# Side-chain swaps in a minibinder against a luciferase-like monooxygenase

The target was a luciferase-like monooxygenase from *Streptosporangium*, possibly a single domain of it.

Target sequence: MAEVRIGYLLPTRDQVVRGDDDLSRLIEQARHAEALGFDSVWAGDSPLTRPRADPLLLLSAVAVADPRLTLGTAMLLPTLRHPILVAHQLATLDRLTGGRLIVGMGAGFPTAGTEAQFDAIGVPFRSRFSRLEESIEAMRRLWNGKDVSFTGRHFDFRGVTLAPAPTRPEGPPI

Starting binder sequence: MKYKEIDLDLSKKDTWEKDLKKIKEQAKEHIDDLVEIYDEEKKKNKNFIFLKVGGFIFQKEDN

Structure prediction before any mutation:
């Protein structure tokens, strides 16, 4: 028998639009969603022209406030960050959740706002899909190894060991 | 693609912004359609993990 799960997507953009700087209200909504029987809580990663709270930092606060919810990103844009840093952050969050993290990843929609975001951080927008694929490969190696070296089209690094390790050697589900 | 964003007319704009109970009711109201869409996407990609539907995320346990 198939089991269906419904997750609540935290309204991080709507909070900014309303001018509400009190991020604790999002955490309260997550706890309320759990009390109403939602199975999970999720946060999006912006295009910067429609900014919102950082999903990883927000979800880490939710993880502490509610130890039962499954937490997820929908969607994290890992190419806005270096894959070593993303892998480190995700492993840390995975540990904070005790392995209840699901990472939805995207390359970004082709909008002027998204392109401006990539431009602002110095990452070529047109490379976003190949960078995403390579980022995921690099992160899986970093999670499952020590003294990891990687040579790819976009990233090149030597002898990196991350701590903490994720709860599973393959990392959180992507 | 491990996820799909769908724009079904499952809820009015106001429902997504403020009312957790309305979001949950709308998800339950359309559950059969969501299962069908999920199963179709799973056939295309065995690593498919969720549907993003406005104010909520839909998942189905894999067989």
């Amino acid at each position: 028998m198939a089991e269906v799960r419904i997750g609540y997507l935290l309204p991080t953009r709507d909070q900014v639009v309303r001018g509400d700087d009190d991020l604790s209200r999002l955490i309260e909504q997550a706890r309320h969603a759990e009390a109403l029987g939602f199975d999970s809580v999720w946060a999006g990663d912006s295009p910067l022209t429609r900014p919102r709270a950082d999903p990883l930092l927000l979800l880490s606060a939710v993880a502490v406030a509610d130890p039962r919810l499954t937490l997820g990103t929908a969607m994290l844009l890992p190419t806005l960050r270096h894959p070593i840093l993303v892998a480190h952050q995700l492993a840390t969050l995975d540990r904070l959740t005790g392995g209840r993290l699901i990472v939805g990843m995207g390359a970004g929609f082709p909008t002027a706002g998204t392109e401006a975001q990539f431009d602002a951080i110095g990452v070529p927008f047109r490379s976003r899909f190949s960078r995403l694929e390579e980022s995921i490969e690099a992160m899986r190696r970093l999670w499952n190894g020590k003294d990891v070296s990687f040579t790819g089209r976009h990233f090149d690094f030597r002898g990196v060991t991350l701590a903490p390790a994720p709860t599973r050697p393959e990392g959180p589900p992507i | 693609m491990k996820y799909k964003e769908i724009d079904l007319d499952l809820s009015k704009k106001d429902t997504w912004e403020k009312d957790l109970k309305k979001i949950k009711e709308q998800a339950k109201e359309h559950i059969d359609d969501l299962v069908e869409i999920y199963d179709e996407e799973k056939k295309k990609n065995k690593n498919f993990i969720f549907l993003k539907v406005g104010g909520f995320i839909f998942q189905k346990e894999d067989n």

All structures and changes in binding described here were predicted by computer, and none was measured.

## Lysine 24 to leucine

The first mutant changed lysine 24 to leucine in the binder's helix. Lys24 had rested against target Phe38 and hydrogen bonded to the backbone of target Leu36. The mutant was predicted to bind better and became the baseline.

Leu24 gave up the hydrogen bond but kept Phe38 and reached target Ile6, while binder Ile31 lost touch with target Val4. A branched hydrocarbon probably suited the nonpolar surface of Ile6 and Phe38 better than a flexible chain ending in a charge.

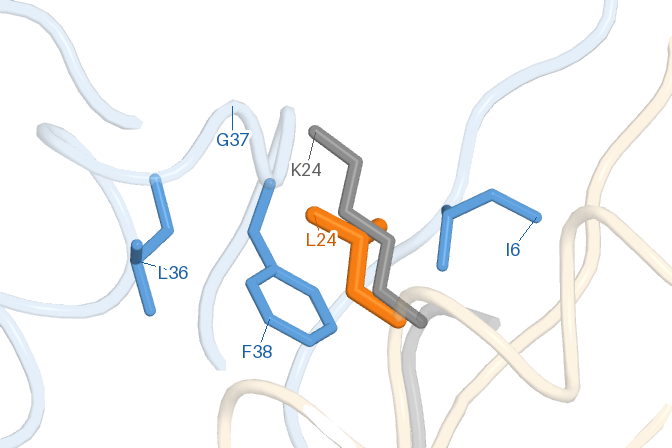
Lysine 24 to leucine near target Ile6, Leu36, Gly37 and Phe38, with the old side chain gray, the new one orange and the target's residues blue. These views use one predicted model apiece and draw its polar contacts as dashes; a bond that most other predictions lack is treated as absent in the text.

## Glutamate 5 to alanine and glycine 55 to serine

Two binder loop residues changed together, glutamate 5 to alanine and glycine 55 to serine. Glu5 had no stable contact with the target, whereas Gly55 shared a backbone hydrogen bond with target Leu9. Computed binding went down, and neither swap was kept.

Ser55 preserved that bond, and Ala5 made no lasting contact. Binder Leu24 picked up target Gly37, and binder Asn63 let go of target Met1. Glycine can adopt backbone angles that serine finds costly, which may have mattered, but the two swaps were not separated.

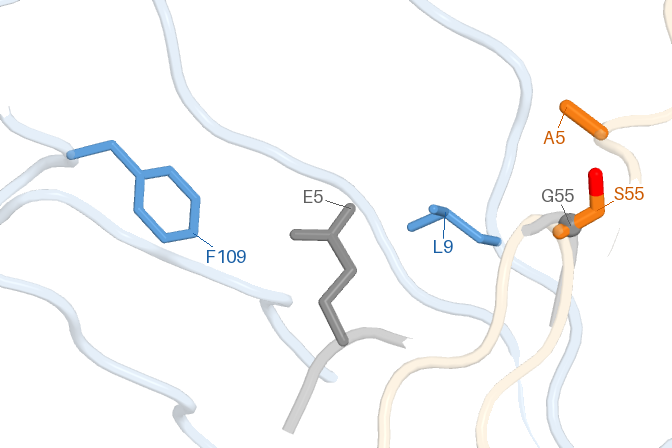
Glycine 55 to serine and glutamate 5 to alanine, with target Leu9 and Phe109.

## Glutamate 17 to aspartate, isoleucine 23 to valine and isoleucine 49 to leucine

This mutant changed glutamate 17 to aspartate and isoleucine 23 to valine in the binder's helix, and isoleucine 49 to leucine in a loop. Glu17 had no steady partner, Ile23 lay against target Tyr8 and Phe38, and Ile49 only grazed target Ile174. The combination was predicted to boost binding, so all three swaps entered the baseline.

Asp17 hydrogen bonded to target His32, Val23 retained both aromatic neighbours, and Leu49 settled against target Pro173 and Ile174. Binder Asp9, Leu10 and Phe50 also gained contact with target Arg18, Pro11 and Ile102, respectively. The shorter acid and the differently branched leucine may each have fitted their surroundings better, although no single swap could be credited.

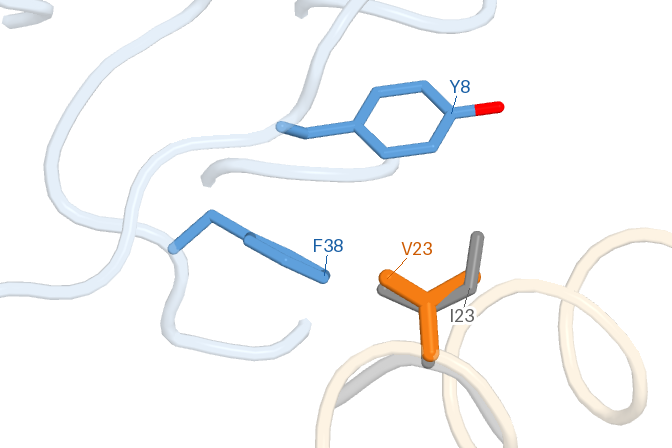
Isoleucine 23 to valine beside target Tyr8 and Phe38.

## Isoleucine 57 to threonine

The next swap, isoleucine 57 to threonine, fell in the binder's second strand. Ile57 made a backbone hydrogen bond with target Gly7 and lay against both Gly7 and Trp42. The mutant was predicted to bind far worse and was set aside.

Thr57 kept the backbone pairing and the Trp42 contact, and added hydrogen bonds to Trp42 and the Gly7 backbone. However, the packing against Gly7 disappeared, as did the contacts of binder Val23 with target Tyr8 and binder Gln59 with Trp42. Glycine leaves space above a strand, and isoleucine presumably filled it in a way that extra hydrogen bonds could not replace.

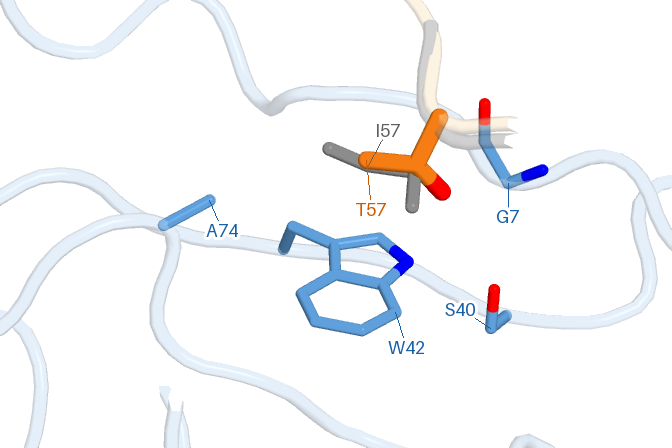
Isoleucine 57 to threonine among target Gly7, Ser40, Trp42 and Ala74.

## Glutamine 59 to alanine

Further along the same strand, glutamine 59 to alanine shortened a residue that touched target Trp42 and paired through its backbone with target Arg5. Computed binding fell sharply, leaving the baseline as it was.

Ala59 held the backbone bond but no longer reached Trp42, and binder Asp17 gained a contact with target Leu36. Strand pairing alone was apparently not enough, so the glutamine side chain probably contributed to the fit.

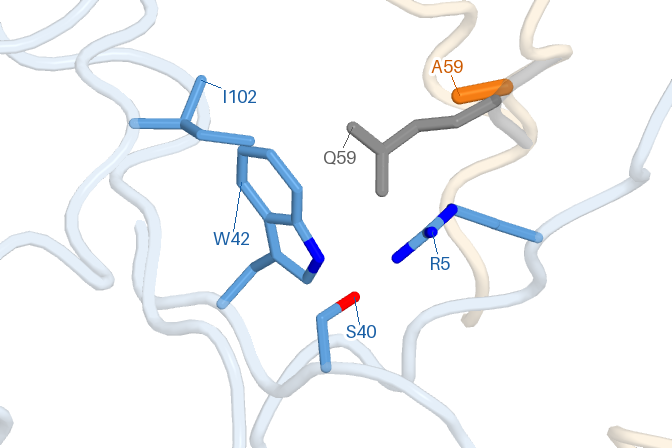
Glutamine 59 to alanine near target Arg5, Ser40, Trp42 and Ile102.

## Lysine 22 to alanine and phenylalanine 56 to tyrosine

This mutant combined lysine 22 to alanine in the binder's helix with phenylalanine 56 to tyrosine in its second strand. Lys22 had no persistent target contact, and Phe56 leaned on target Ile6. The pair was predicted to bind better and was carried forward as the baseline.

Ala22 likewise had no partner, Tyr56 merely brushed target Ile6, Gly7 and Leu9, and binder Asp17 gained target Leu36. These contacts did not explain the gain. Alanine favors helices and might have steadied the binder, but its effect was not isolated.

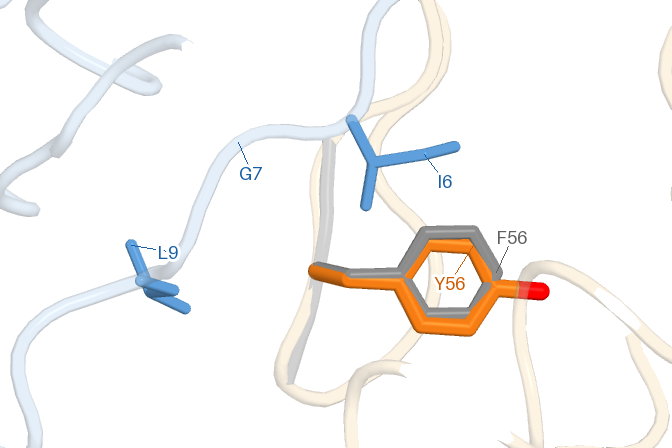
Phenylalanine 56 to tyrosine alongside target Ile6, Gly7 and Leu9.

## Lysine 21 to phenylalanine, leucine 24 to alanine and phenylalanine 58 to tryptophan

Here the binder's helix received lysine 21 to phenylalanine and leucine 24 to alanine, and its second strand phenylalanine 58 to tryptophan. On the target, Lys21 had touched Leu36, Leu24 had covered Ile6 and Phe38, and Phe58 had met Val4 and Ile6. The swaps were predicted to diminish binding greatly and were dropped.

The mutant could not be placed reliably on the target, so its contacts were unknown. Shrinking one residue on Ile6 while enlarging another may have disturbed their shared packing.

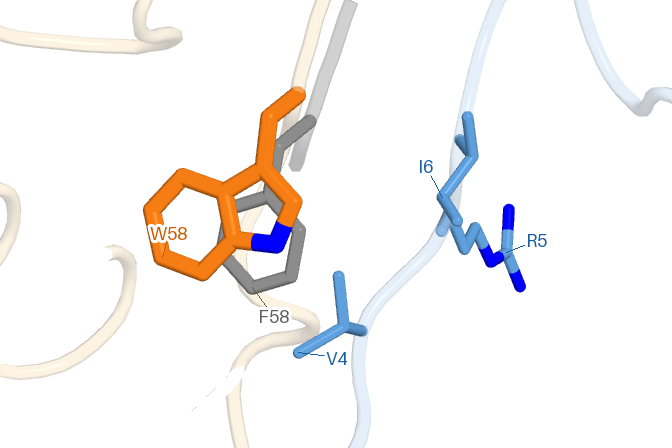
Phenylalanine 58 to tryptophan near target Val4, Arg5 and Ile6.

## Aspartate 17 to phenylalanine and lysine 52 to phenylalanine

The swaps aspartate 17 to phenylalanine and lysine 52 to phenylalanine put rings in the binder's helix and first strand. Asp17 had hydrogen bonded to target His32 and touched Leu36, while Lys52 lay against target Ala74 and bonded to its backbone. Computed binding went down steeply, and the baseline stood.

No trustworthy arrangement of the complex emerged. A phenylalanine side chain can make neither hydrogen bond, so lost polar contacts or added bulk at either site were plausible causes.

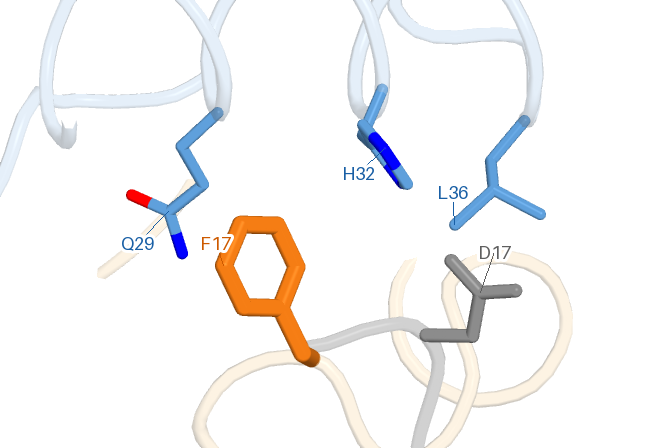
Aspartate 17 to phenylalanine, with the mutant laid onto the baseline's pose beside target Gln29, His32 and Leu36.

## Asparagine 47 to alanine

A lone swap, asparagine 47 to alanine, altered a binder loop residue that only skimmed target Ile174. This mutant was predicted to bind much worse and was not retained.

Ala47 skimmed Ile174 too, and binder Tyr56 moved against target Ile6, which hardly accounted for the loss. Asparagine often stabilizes turns, so it may have helped shape the loop carrying binder Leu49 and Phe50.

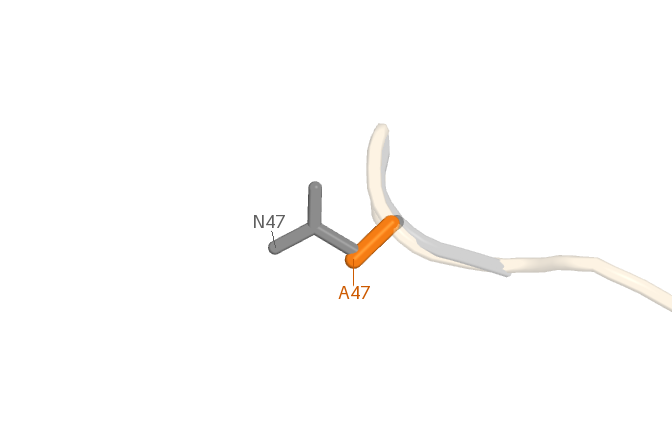
Asparagine 47 to alanine, with no target residue near enough to be drawn.

## Phenylalanine 50 to isoleucine and glycine 54 to lysine

Both phenylalanine 50 to isoleucine and glycine 54 to lysine lay in binder loops. Phe50 sat among target Trp42, Ala74, Met75, Ile102 and Gly104, and Gly54 lightly touched target Leu9. Together the swaps were predicted to diminish binding severely, and both were discarded.

Ile50 kept Trp42, Ala74 and Met75 but fell short of Ile102 and Gly104, and Lys54 found no steady partner. Contacts shifted elsewhere too, with binder Leu20 losing target Gln29 and binder Val23 losing target Tyr8. The smaller residue probably underfilled the pocket, though replacing the glycine could also have strained its loop.

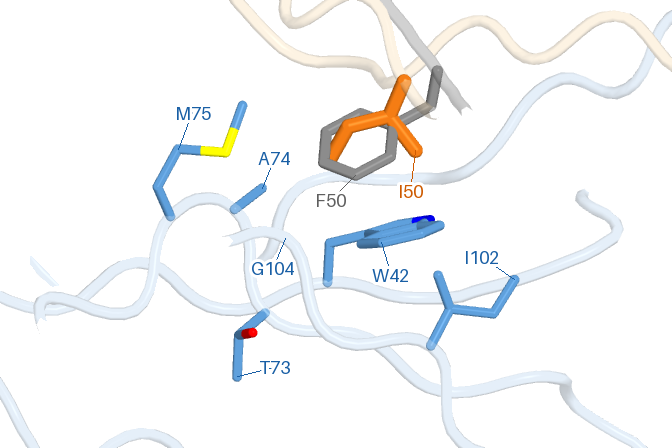
Phenylalanine 50 to isoleucine among target Trp42, Thr73, Ala74, Met75, Ile102 and Gly104.

## Isoleucine 6 to tyrosine

Near the binder's amino terminus, isoleucine 6 to tyrosine enlarged a loop residue in marginal contact with target Asp14. Computed binding went down, and the isoleucine stayed.

Tyr6 engaged Asp14 no more closely, and binder Tyr56 gained contact with target Ile6. The ring thus found no new partner, but the contacts gave no clear reason for the decline.

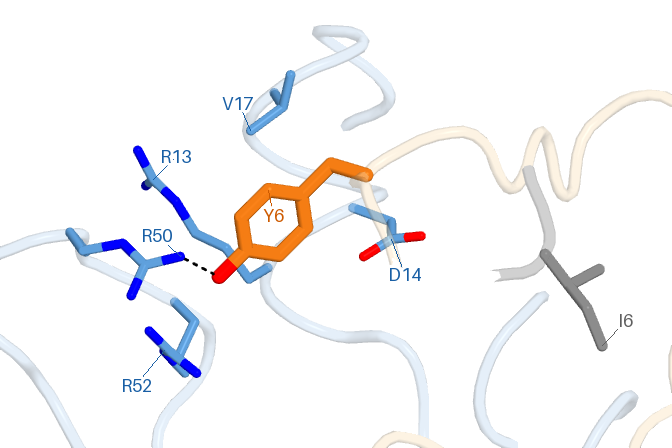
Isoleucine 6 to tyrosine, with the old binder laid onto the new pose near target Arg13, Asp14, Val17, Arg50 and Arg52.

## Tyrosine 56 to glutamine and glutamine 59 to tryptophan

The binder's second strand took two swaps, tyrosine 56 to glutamine and glutamine 59 to tryptophan. Tyr56 brushed target Ile6, Gly7 and Leu9, and in this baseline Gln59's only steady contact was its backbone bond to target Arg5. The mutant was predicted to bind far worse, so the baseline was unchanged.

Gln56 only grazed Gly7. Trp59 kept the backbone bond and spread across target Arg5, Asp39, Ser40, Trp42, Thr70 and Ile102. Meanwhile, binder Asp7 lost its salt bridge to target Arg18, and binder Leu8 lost both Arg18 and Pro11. The large ring may have shifted the binder at the expense of that loop, or losing the ring at position 56 may have been responsible.

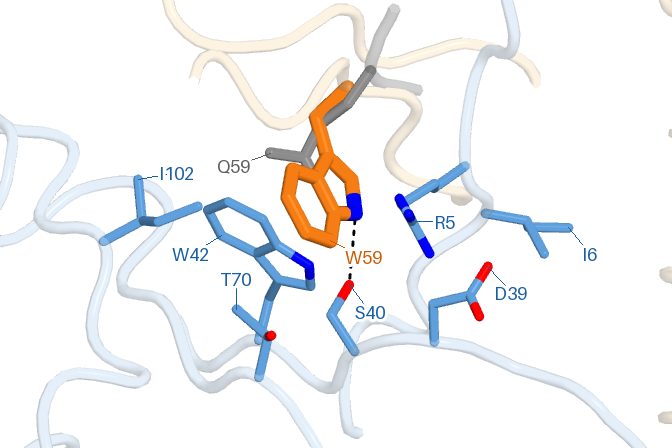
Glutamine 59 to tryptophan amid target Arg5, Ile6, Asp39, Ser40, Trp42, Thr70 and Ile102.

## Leucine 20 to isoleucine, alanine 27 to histidine and glutamate 61 to aspartate

This mutant carried leucine 20 to isoleucine and alanine 27 to histidine in the binder's helix, with glutamate 61 to aspartate in its tail. Leu20 nestled among target Tyr8, Gln29, His32, Ala33, Leu36 and Phe38, and Ala27 touched target Ile6. Glu61 paired with the backbone of target Glu3, despite their like charges, and formed a salt bridge with target Arg5. Computed binding dropped heavily, and none of the swaps was kept.

The prediction gave no dependable binding position. Altered branching in Leu20's pocket, crowding by histidine or the shorter reach of aspartate could each have contributed.

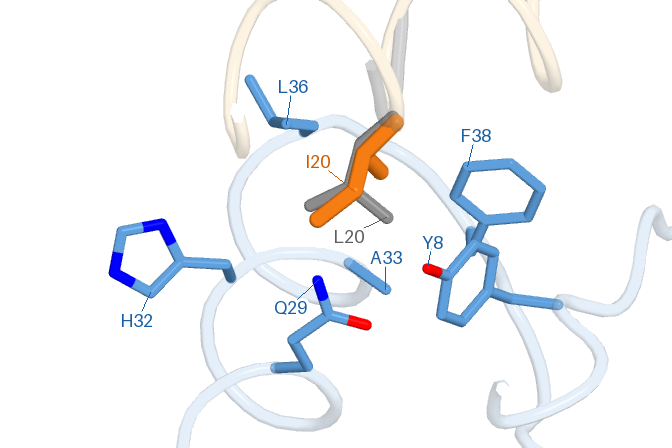
Leucine 20 to isoleucine among target Tyr8, Gln29, His32, Ala33, Leu36 and Phe38.

## Leucine 24 to valine, phenylalanine 50 to leucine and glutamine 59 to methionine

The swaps leucine 24 to valine, phenylalanine 50 to leucine and glutamine 59 to methionine spanned the binder's helix, a loop and its second strand. Leu24 covered target Ile6 and Phe38, Phe50 filled the pocket beside target Trp42, and Gln59 paired with target Arg5. This combination was predicted to bind much worse and was left behind.

Its placement was too uncertain to yield contacts. Trimming two nonpolar side chains at once may have loosened the fit, and the methionine's role remained unknown.

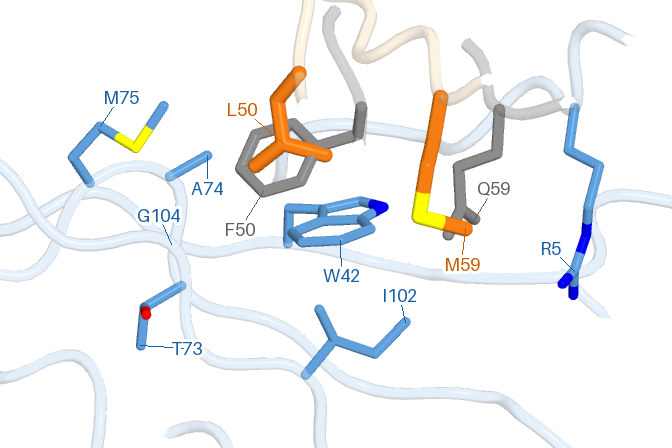
Phenylalanine 50 to leucine and glutamine 59 to methionine, with target Arg5, Trp42, Thr73, Ala74, Met75, Ile102 and Gly104.

## Aspartate 7 to alanine, aspartate 9 to tyrosine and phenylalanine 50 to tyrosine

In the binder's loops, aspartate 7 to alanine and aspartate 9 to tyrosine accompanied phenylalanine 50 to tyrosine. Both aspartates formed salt bridges with target Arg18, and Phe50 occupied its pocket between target Trp42 and Met75. The set was predicted to diminish binding markedly and was not adopted.

Neither Ala7 nor Tyr9 held a steady contact, and binder Leu8 and Leu10 came away from target Pro11. Tyr50 retained only Trp42, although binder Tyr56 gained target Tyr8 and Phe38. Removing the charges probably released the amino-terminal loop, and the added hydroxyl may have suited the largely nonpolar pocket poorly.

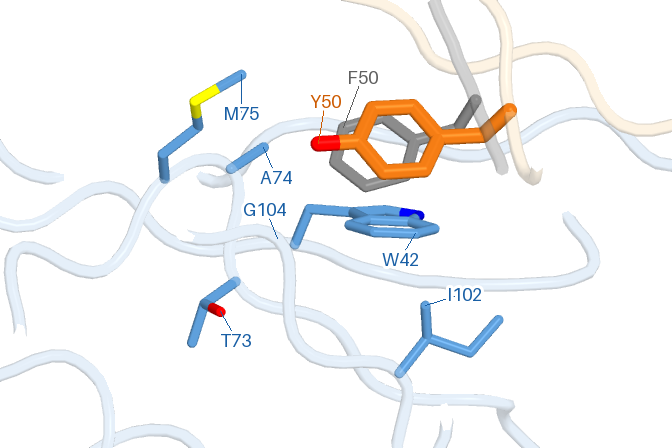
Phenylalanine 50 to tyrosine near target Trp42, Thr73, Ala74, Met75, Ile102 and Gly104.

## Leucine 10 to alanine, leucine 24 to phenylalanine and glutamine 59 to alanine

This mutant joined leucine 10 to alanine, in a binder loop, with leucine 24 to phenylalanine and glutamine 59 to alanine. Leu10 lay against target Pro11, Arg25, Leu26 and Gln29, Leu24 against Ile6 and Phe38, and Gln59 along the backbone of Arg5. Computed binding went far down, and the baseline remained.

No credible complex was obtained. Alanine at position 59 had already lowered predicted binding greatly in an earlier baseline, so the other swaps could not be judged individually.

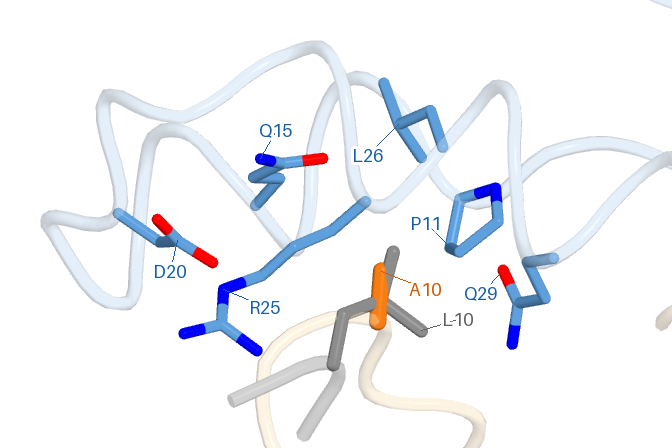
Leucine 10 to alanine near target Pro11, Gln15, Asp20, Arg25, Leu26 and Gln29.

## The resulting binder and the target's preferences

The best design combined lysine 24 to leucine, glutamate 17 to aspartate, isoleucine 23 to valine, isoleucine 49 to leucine, lysine 22 to alanine and phenylalanine 56 to tyrosine. It was predicted to bind far better than the starting binder, with a confidently modelled interface.

Final binder sequence: MKYKEIDLDLSKKDTWDKDLKAVLEQAKEHIDDLVEIYDEEKKKNKNFLFLKVGGYIFQKEDN

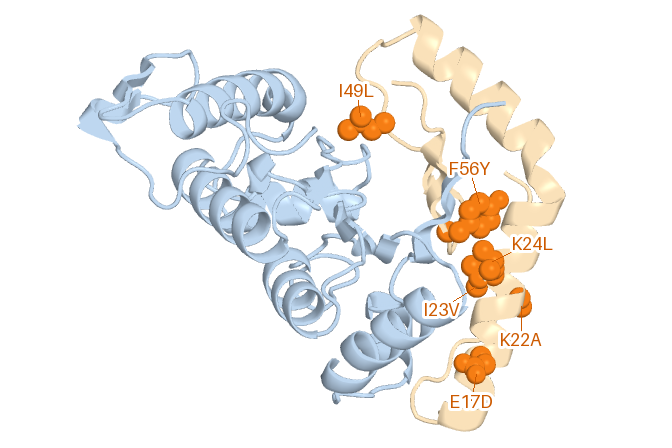
The whole final complex, with the target pale blue, the binder pale orange and the side chains that differ from the start as orange spheres.

The predictions favored a binder whose residues 55, 57, 59 and 61 paired through their backbones with target Leu9, Gly7, Arg5 and Glu3. Along this strand, isoleucine was preferred to threonine at position 57 and glutamine to alanine at position 59, while Phe58 covered target Val4 and Ile6. In the binder's helix, nonpolar Leu20, Val23, Leu24 and Ala27 covered the surface around target Ile6, Tyr8 and Phe38, with leucine preferred to lysine at position 24. Binder Trp16 and Asp17 met target His32, and binder Lys13 formed a salt bridge with target Glu28.

The favored loops placed binder Phe50 in the pocket by target Trp42, Leu49 against target Pro173 and Ile174, and Lys52 at the backbone of target Ala74. Acidic binder residues 7 and 9 faced target Arg18, with Leu8 and Leu10 on target Pro11. The predictions argued against replacing binder Asn47 with alanine or binder Ile6 with tyrosine, despite their slight contacts. More tentatively, since these swaps came only in combinations, they disfavored replacing Phe50 or the loop glycines, removing the acids facing Arg18, and putting bulky rings in place of polar interface residues.